Designing an antibody against a DUF6968 protein

The target is a DUF6968 domain-containing protein from Streptomyces tubercidicus.

Target sequence: MAMVYELGEVMAERELEAVTRDGGRTPVVVKLGTPHPDPLGTGEDWCCPHQILGLGDENVLAAFGVDSLQAFLMATRSLKAHLAERSAAASVTLTWLGQPHLGRLNIYPEPE

Starting antibody Fv, numbered sequentially along each chain (H: heavy, L: light; target residues have no prefix): VH: EVQLVESGGGLVQPGGSLRLSCAASGLTLIDYFMRWVRQAPGKGLEWVSLIYSEDIIYYADSVKGRFIISRHNSKNILYLQMNSLRAEDTAVYFCARSRNNLGLDVWGQGTAVTVSA VL: DIQLTQSPSFLSASVGDRVTITCRASQGINKGLAWYQQKPGRAPKLLIYAASILESGVPSRFSGSGSGTVFTLTISSLQPEDFATYYCQQLRIRSGTFGQGTKLEIK

Computed backbone of the complex, before any changes:
């Protein structure tokens, strides 16, 4: 049976633009759902659903943690990783507020 | 198609080191709890290590302090650094994934490690 | 650490038989148990997760039951391709401990 997470109540979102090599611009929206206990797990983990609209597959993603804060922080890292992967695959540059960066989507330290 | 492919196994002397790699395709590693599981010749399955994040990394007691699990998210590669190897570490090493600790639904084919003088 | 003990360790059966393999946990794990099938020279294959949920593509003759400390894997009518070694694994806590395995042989 496939596991399906629901986005639920949206806690935060950000609108980006995908810019093609030809200069075309399309909106990309990232959404963070409110962290909650993982309804599909057998442990005591929390999950933080999140979603990317307008770039790649629009299925709801989930990140996990031992509490709601850790799940949230992992969701921001997941969004950054998926945006990087999807923008490369689509040969687009993601911009925020006209700049070729995503803002501070991930405050969790990333190993090199 | 979702695939995990291990590499880096081989013959090594006791006290030596070896780094295993697990290349993932058709999936994004950050979505999954990634594990190493080993199987000594003619024996059962033994869990080795788990990584989900920098704060969620676990080891079996038999390897704690000697093995280091890690991953490179942009390369989509999982690693196992094995130090101070012992004869009892001889096994086929599998990498495997699960989404939220429900079960290991994708496995690699394994890479063989032999530790002998 | 949570230890899992499978019984029996070896099982000989005929095609068409109903077989049951038991996995006992040293402490309660709710429904945090998975079952695997492994054939020689191959990676394990997930059969059952969360004690009783059948993995996609696994034949319906396989079923799992149990909660807490005692779990069973049942094959309702044994087929030739079912001769393999079966493992349980706890996934209630991070360690992911396996049972010692049950080798199922053709009689």
């Amino acid at each position: 049976m496939a596991m399906v997470y629901e986005l639920g109540e949206v806690m935060a979102e950000r609108e980006l633009e995908a810019v093609t090599r030809d200069g075309g611009r399309t909106p990309v929206v990232v959404k963070l759902g409110t962290p909650h206990p993982d309804p599909l797990g057998t442990g005591e983990d929390w999950c933080c659903p999140h979603q990317i609209l307008g770039l790649g597959d629009e299925n709801v993603l989930a990140a996990f943690g031992v509490d709601s804060l850790q799940a949230f922080l992992m969701a921001t890292r997941s969004l950054k990783a998926h945006l990087a992967e999807r923008s490369a695959a689509a040969s687009v540059t993601l911009t925020w507020l006209g700049q070729p960066h995503l803002g501070r989507l991930n405050i969790y330290p990333e190993p090199e | 198609e979702v695939q995990l492919v291990e590499s880096g196994g081989g013959l090594v002397q006791p006290g030596g080191s070896l780094r295993l790699s697990c290349a993932a395709s058709g999936l994004t590693l950050i979505d999954y709890f990634m594990r190493w599981v080993r199987q000594a010749p003619g024996k059962g399955l033994e869990w080795v290590s788990l990584i989900y994040s920098e704060d969620i990394i676990y080891y079996a007691d038999s390897v704690k302090g000697r093995f280091i699990i890690s991953r490179h998210n942009s390369k989509n590669i999982l690693y196992l650094q094995m130090n101070s190897l012992r004869a009892e570490d001889t096994a086929v090493y599998f990498c495997a994934r699960s989404r939220n600790n429900l079960g290991l639904d994708v496995w690699g084919q394994g890479t063989a490690v032999t530790v002998s003088a | 650490d949570i230890q899992l003990t499978q019984s029996p360790s070896f099982l000989s059966a005929s095609v068409g038989d109903r077989v049951t393999i038991t996995c006992r946990a040293s402490q309660g794990i709710n429904k945090g148990l998975a079952w695997y099938q492994q054939k020689p020279g191959r990676a394990p294959k997930l059969l059952i997760y969360a004690a009783s949920i059948l993995e996609s593509g696994v034949p319906s003759r396989f079923s799992g039951s149990g909660s807490g400390t005692v779990f069973t894997l049942t094959i309702s009518s044994l087929q030739p391709e079912d001769f393999a070694t079966y493992y349980c694994q706890q996934l209630r806590i991070r360690s992911g401990t396996f049972g010692q395995g049950t080798k199922l042989e053709i009689k």

All structures and binding effects here are computed, not measured.

Would the L:L91F variant bind the target less well than the starting design? Prediction: no, about as well. This CDR-L3 residue only grazes T42, as either leucine or phenylalanine, so the ring finds little new to do. Elsewhere, H:L102 gains contact with T42, while H:R99 leaves F64 and H:N100 loses its hydrogen bond to D38. The starting design remains the parent sequence, the best so far, on which each trial builds.

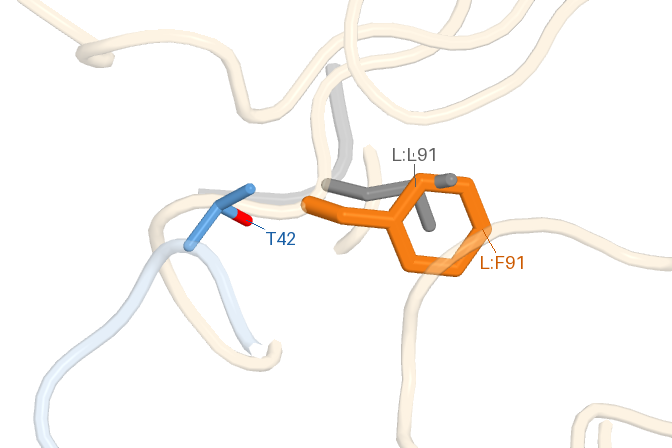
L:L91F beside T42, with the old side chain gray, the new one orange and target residues blue. Only one of the repeated predictions is pictured each time, with dashes for its possible hydrogen bonds; the text follows the consensus of the predictions, so the two can differ.

What is the expected binding outcome of H:D31L? Prediction: probably improved binding. In CDR-H1, the aspartate packs against H82 and hydrogen bonds to it. Leucine gives up that bond but lies across S78, A81 and H82, and the pose shifts. This helical surface seems to suit a nonpolar side chain, which is cheaper to take out of water than a charged one. H:D31L joins the parent sequence.

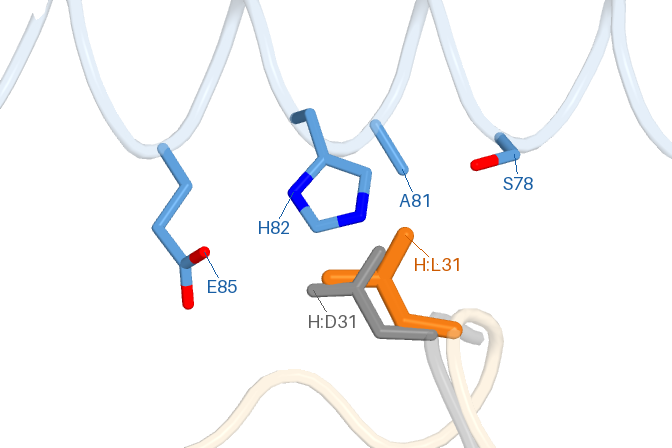
H:D31L with S78, A81, H82 and E85, the old binder overlaid on the new pose.

If H:S53T were made, would binding suffer? Prediction: yes, it would. The CDR-H2 serine sits against M74 and Y108 and hydrogen bonds to Y108. Threonine keeps the packing but bonds to Q70 instead, while the neighboring H:E54 loses its salt bridge to R77. The extra methyl group may be awkward to fit here. Serine stays.

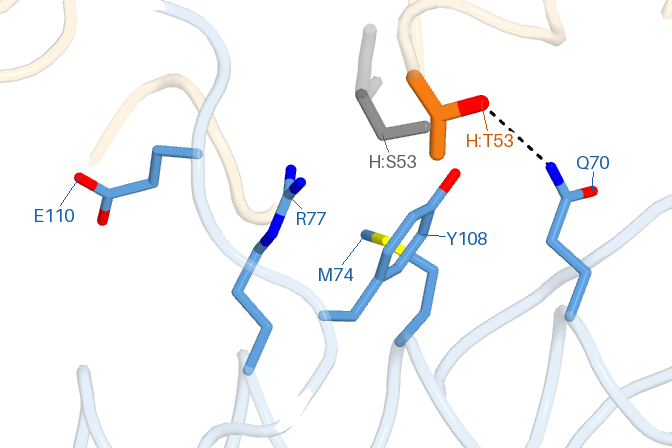
H:S53T among Q70, M74, R77, Y108 and E110.

How does predicted affinity respond to H:T28S, H:Y52R and H:D55Q together? Prediction: it falls sharply. In the parent sequence, H:T28 in CDR-H1 hydrogen bonds to E85. In CDR-H2, H:Y52 bonds to the F64 backbone and rests against F64 and M74, while H:D55 bonds to Y108. The variant has no reliable pose, and this trial alone cannot say which change is responsible. All three are dropped.

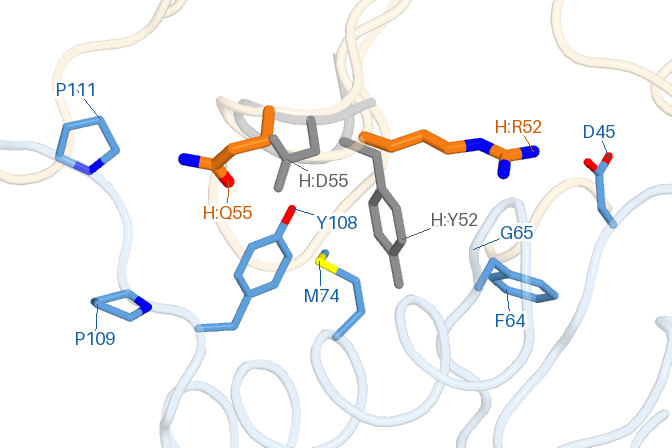
H:Y52R and H:D55Q near F64, M74 and Y108, the variant overlaid on the earlier pose.

Would L:G32D make the binder better? Prediction: probably not; it looks worse. This CDR-L1 glycine forms a backbone-to-backbone hydrogen bond with L40. Aspartate loses the bond and only brushes L40, and the pose shifts, taking H:S53 off M74. Having no side chain plausibly lets glycine bring the two backbones together, so it stays.

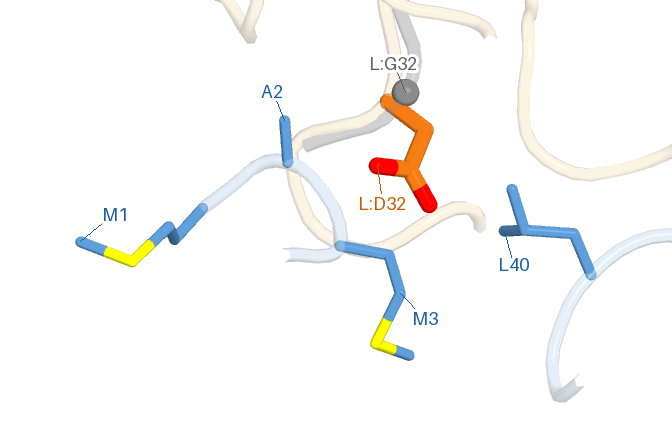
L:G32D with M1, A2, M3 and L40, the old binder overlaid on the new pose.

Would the H:Y52E variant bind less well than the parent sequence? Prediction: yes, far less well. Tyrosine offers a ring to F64 and M74 and a hydrogen bond to the F64 backbone. With glutamate, no dependable pose emerges, likely because a charged carboxylate is a poor substitute between two hydrophobic side chains. The change is discarded.

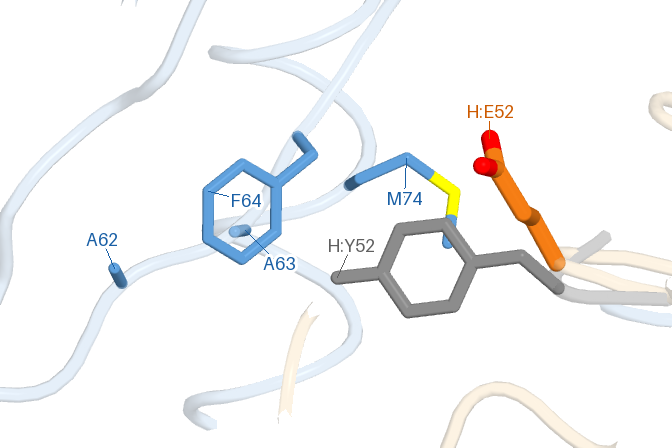
H:Y52E near A62, A63, F64 and M74, the variant overlaid on the earlier pose.

What is the expected outcome of H:F33R? Prediction: probably diminished binding. The CDR-H1 phenylalanine lies against F64. Arginine trades that contact for a salt bridge with D45, while H:I30 slips off A81 and H:L31 off H82. The new ion pair apparently does not repay placing a charge beside a hydrophobic patch and disturbing the loop. Phenylalanine stays.

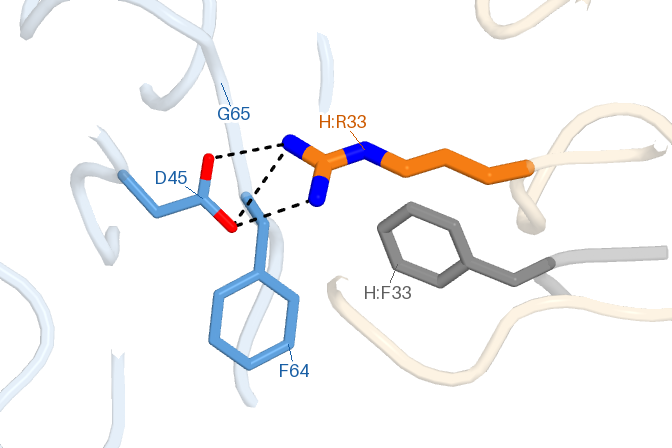
H:F33R with D45, F64 and G65.

If H:S53G were made, would binding suffer? Prediction: yes, binding would weaken. Glycine loses serine's contacts with Y108 and scarcely reaches M74, and the pose shifts. Since threonine also fares worse, the site seems to want a side chain, but a very small one. The parent sequence is unchanged.

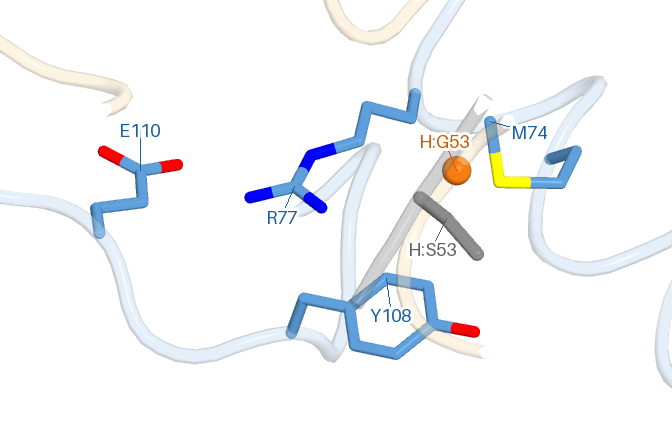
H:S53G among M74, R77, Y108 and E110.

What happens to predicted affinity with H:Y52R alone? Prediction: it drops steeply. As with glutamate, a credible pose no longer forms once the tyrosine against F64 and M74 is gone. This change is therefore enough to account for the earlier triple variant's result, though its companions are not cleared. Both charges fare badly, suggesting that the site needs tyrosine's uncharged ring, perhaps with its hydroxyl. Tyrosine is retained.

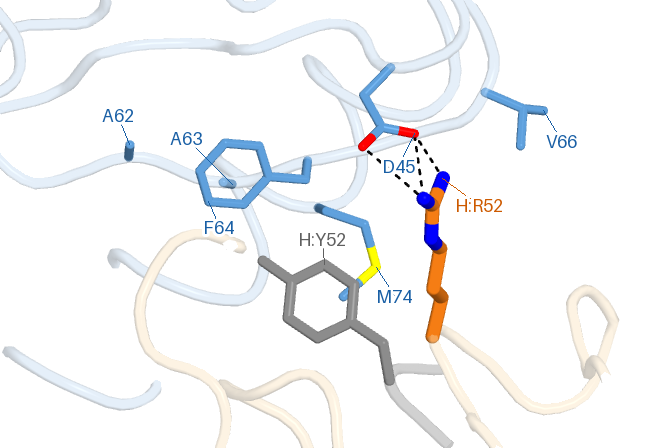
H:Y52R with D45, A62, A63, F64, V66 and M74.

Would H:D55G make the binder better? Prediction: probably not; binding looks weaker. Aspartate nestles against Y108 and hydrogen bonds to it, whereas glycine makes no lasting contact. New light-chain contacts with G41 and V66 evidently do not compensate, and glycine may also loosen CDR-H2. Aspartate stays.

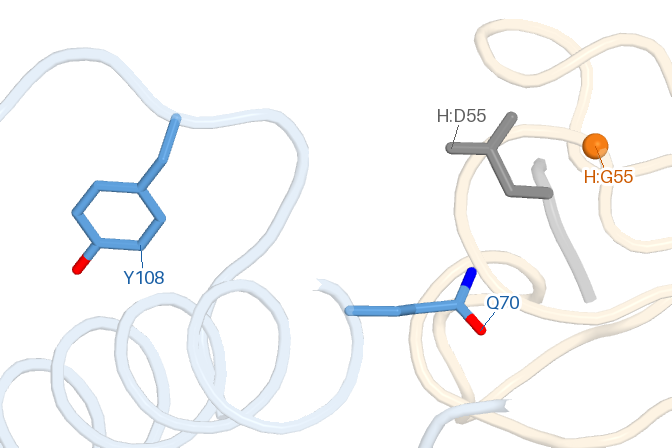
H:D55G near Q70 and Y108.

Would a variant with H:L31M, L:I29V and L:Y49R bind less well than the parent sequence? Prediction: no, about as well. Methionine keeps leucine's contacts with A81 and H82 but not S78, and valine in CDR-L1 meets T42 just as isoleucine does. At framework position L:49, tyrosine's hydrogen bond to the A2 backbone gives way to arginine's glancing contact with A2 and V4. The changes could each be neutral or could offset one another. None is carried forward.

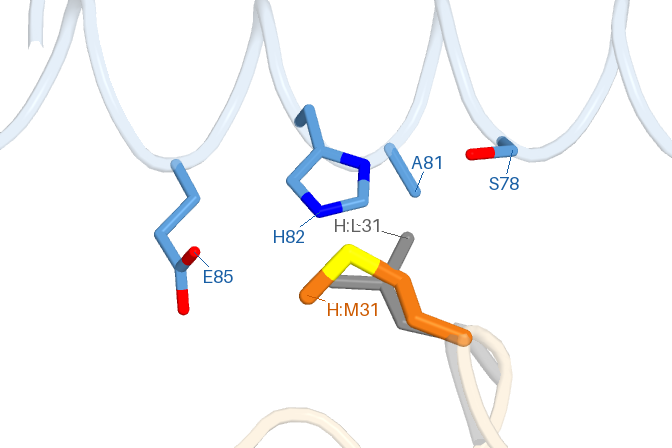
H:L31M with S78, A81, H82 and E85.

What is the expected binding outcome of L:I53L? Prediction: probably stronger binding. The CDR-L2 isoleucine only skims A2 and V4, and leucine has no persistent target contact, so local contacts do not explain the gain. Elsewhere, H:I30 gains a backbone hydrogen bond to R77, H:I56 meets M74 and H:N100 meets Y5, while the salt bridges from H:E54 to R77 and L:R94 to D45 disappear. The effect may be indirect. L:I53L enters the parent sequence.

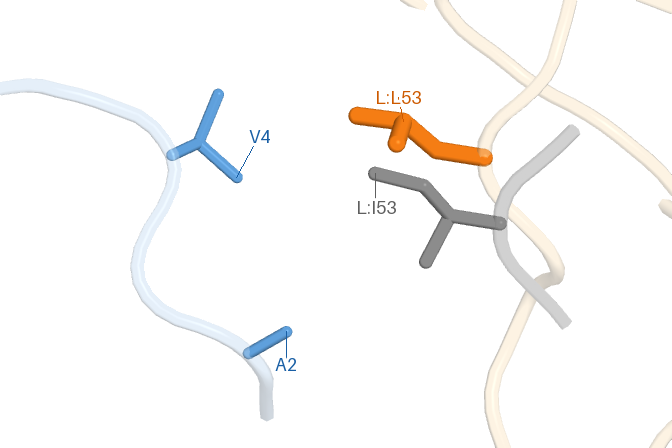
L:I53L near A2 and V4.

If L:Y49M were made, would binding suffer? Prediction: yes, it would decline. The tyrosine now has only a light contact with V4, and methionine settles against M3. However, CDR-L1 loses its hydrogen bonds to the backbones of P39 and G41, along with its packing on T42. The cost may lie in that loop rather than in a strict need for tyrosine, since the combination containing arginine here holds steady. The change is dropped.

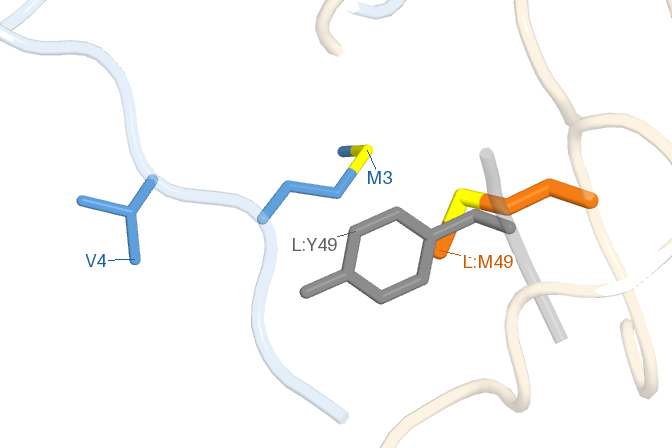
L:Y49M beside M3 and V4.

How does predicted affinity respond to H:N100G, H:N101P and L:R92S together? Prediction: it rises. In CDR-H3, H:N100 lies against Y5 and F64, while H:N101 hardly reaches D45. Afterwards, glycine only brushes F64, but proline packs against both L40 and F64. In CDR-L3, serine gives up arginine's contact with T42 and its salt bridge to E44. Proline's nonpolar ring suits its new neighbors and may stiffen the loop, with glycine permitting the turn, but no change is tested alone, so the credit belongs to the set. All three join the parent sequence.

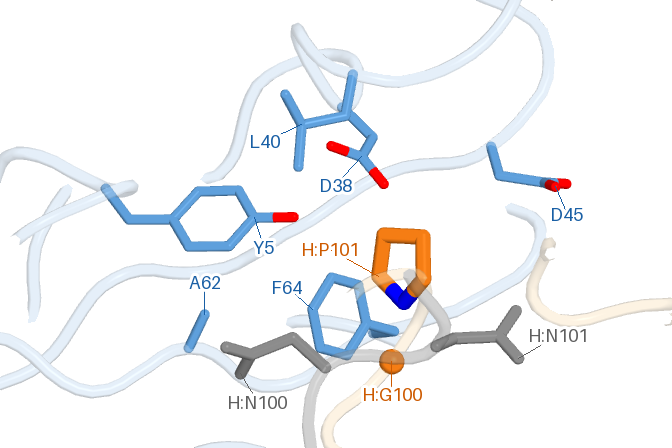
H:N100G and H:N101P with Y5, D38, L40, D45, A62 and F64.

Would H:F33L make the binder better? Prediction: probably not; it looks unchanged. Leucine loses phenylalanine's contact with F64, while H:S53 recovers a hydrogen bond to Y108 that is missing in the current parent sequence. The ring seems dispensable here, which suggests that arginine's earlier penalty comes from its charge or length, although the parent sequence has changed since. Phenylalanine is kept.

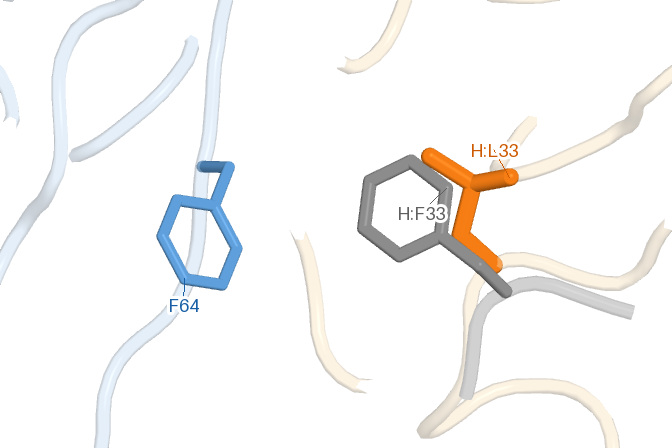
H:F33L near F64.

Would a variant with L:G28F, L:Y49D and L:I93H bind less well than the parent sequence? Prediction: yes, less well. Position L:28 in CDR-L1 only grazes T42 with either residue. Aspartate at L:49 loses tyrosine's contact with M1. In CDR-L3, L:I93 fits against D45, F64, G65 and V66, and histidine holds none of these. Losing that nonpolar packing is a plausible cause, but the three effects cannot be separated. None is adopted.

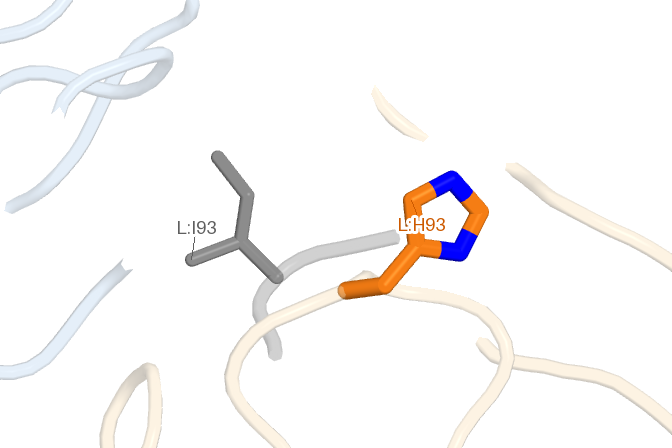
L:I93H, the old binder overlaid on the new pose, with no target residue close enough to draw.

The best design carries H:D31L, H:N100G, H:N101P, L:I53L and L:R92S. It has a confidently modelled interface and is predicted to bind far better than the starting design.

Final sequence: VH: EVQLVESGGGLVQPGGSLRLSCAASGLTLILYFMRWVRQAPGKGLEWVSLIYSEDIIYYADSVKGRFIISRHNSKNILYLQMNSLRAEDTAVYFCARSRGPLGLDVWGQGTAVTVSA VL: DIQLTQSPSFLSASVGDRVTITCRASQGINKGLAWYQQKPGRAPKLLIYAASLLESGVPSRFSGSGSGTVFTLTISSLQPEDFATYYCQQLSIRSGTFGQGTKLEIK

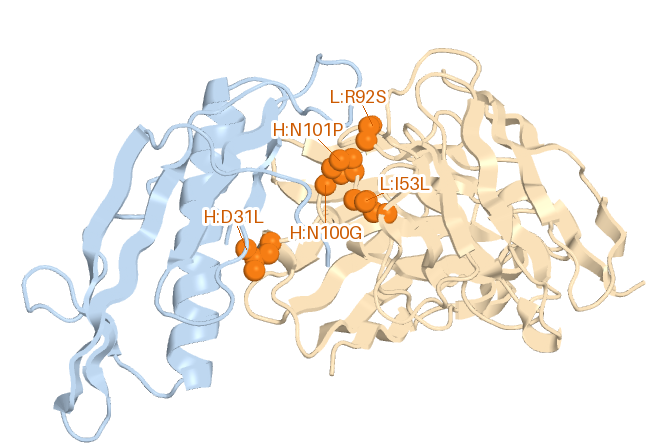
The final complex, with the target pale blue, the binder pale orange and side chains that differ from the start as orange spheres.

The predictions favor a binder that covers the hydrophobic surface around F64, M74 and L40. Tyrosine at H:52 matters most clearly, supplying both packing and a backbone hydrogen bond. It is flanked by H:P101, introduced along with H:G100 and L:S92, by L:I93, and by a hydrophobic residue at H:33, either phenylalanine or leucine. The helix bearing S78, A81 and H82 prefers a nonpolar side chain such as leucine at H:31. Near M74 and Y108, the predictions favor a small serine at H:53 and a hydrogen-bonding aspartate at H:55. Glycine at L:32 lets the backbone meet L40, while L:Y49 near the target's N-terminus and leucine at L:53 are worth keeping for less direct reasons.

They disfavor charge at H:52, arginine at H:33, aspartate at L:32, and either enlarging or removing the H:53 side chain. Salt bridges alone are a poor guide on this target: predicted binding falls in a variant that adds one to D45, and rises in variants that lose them.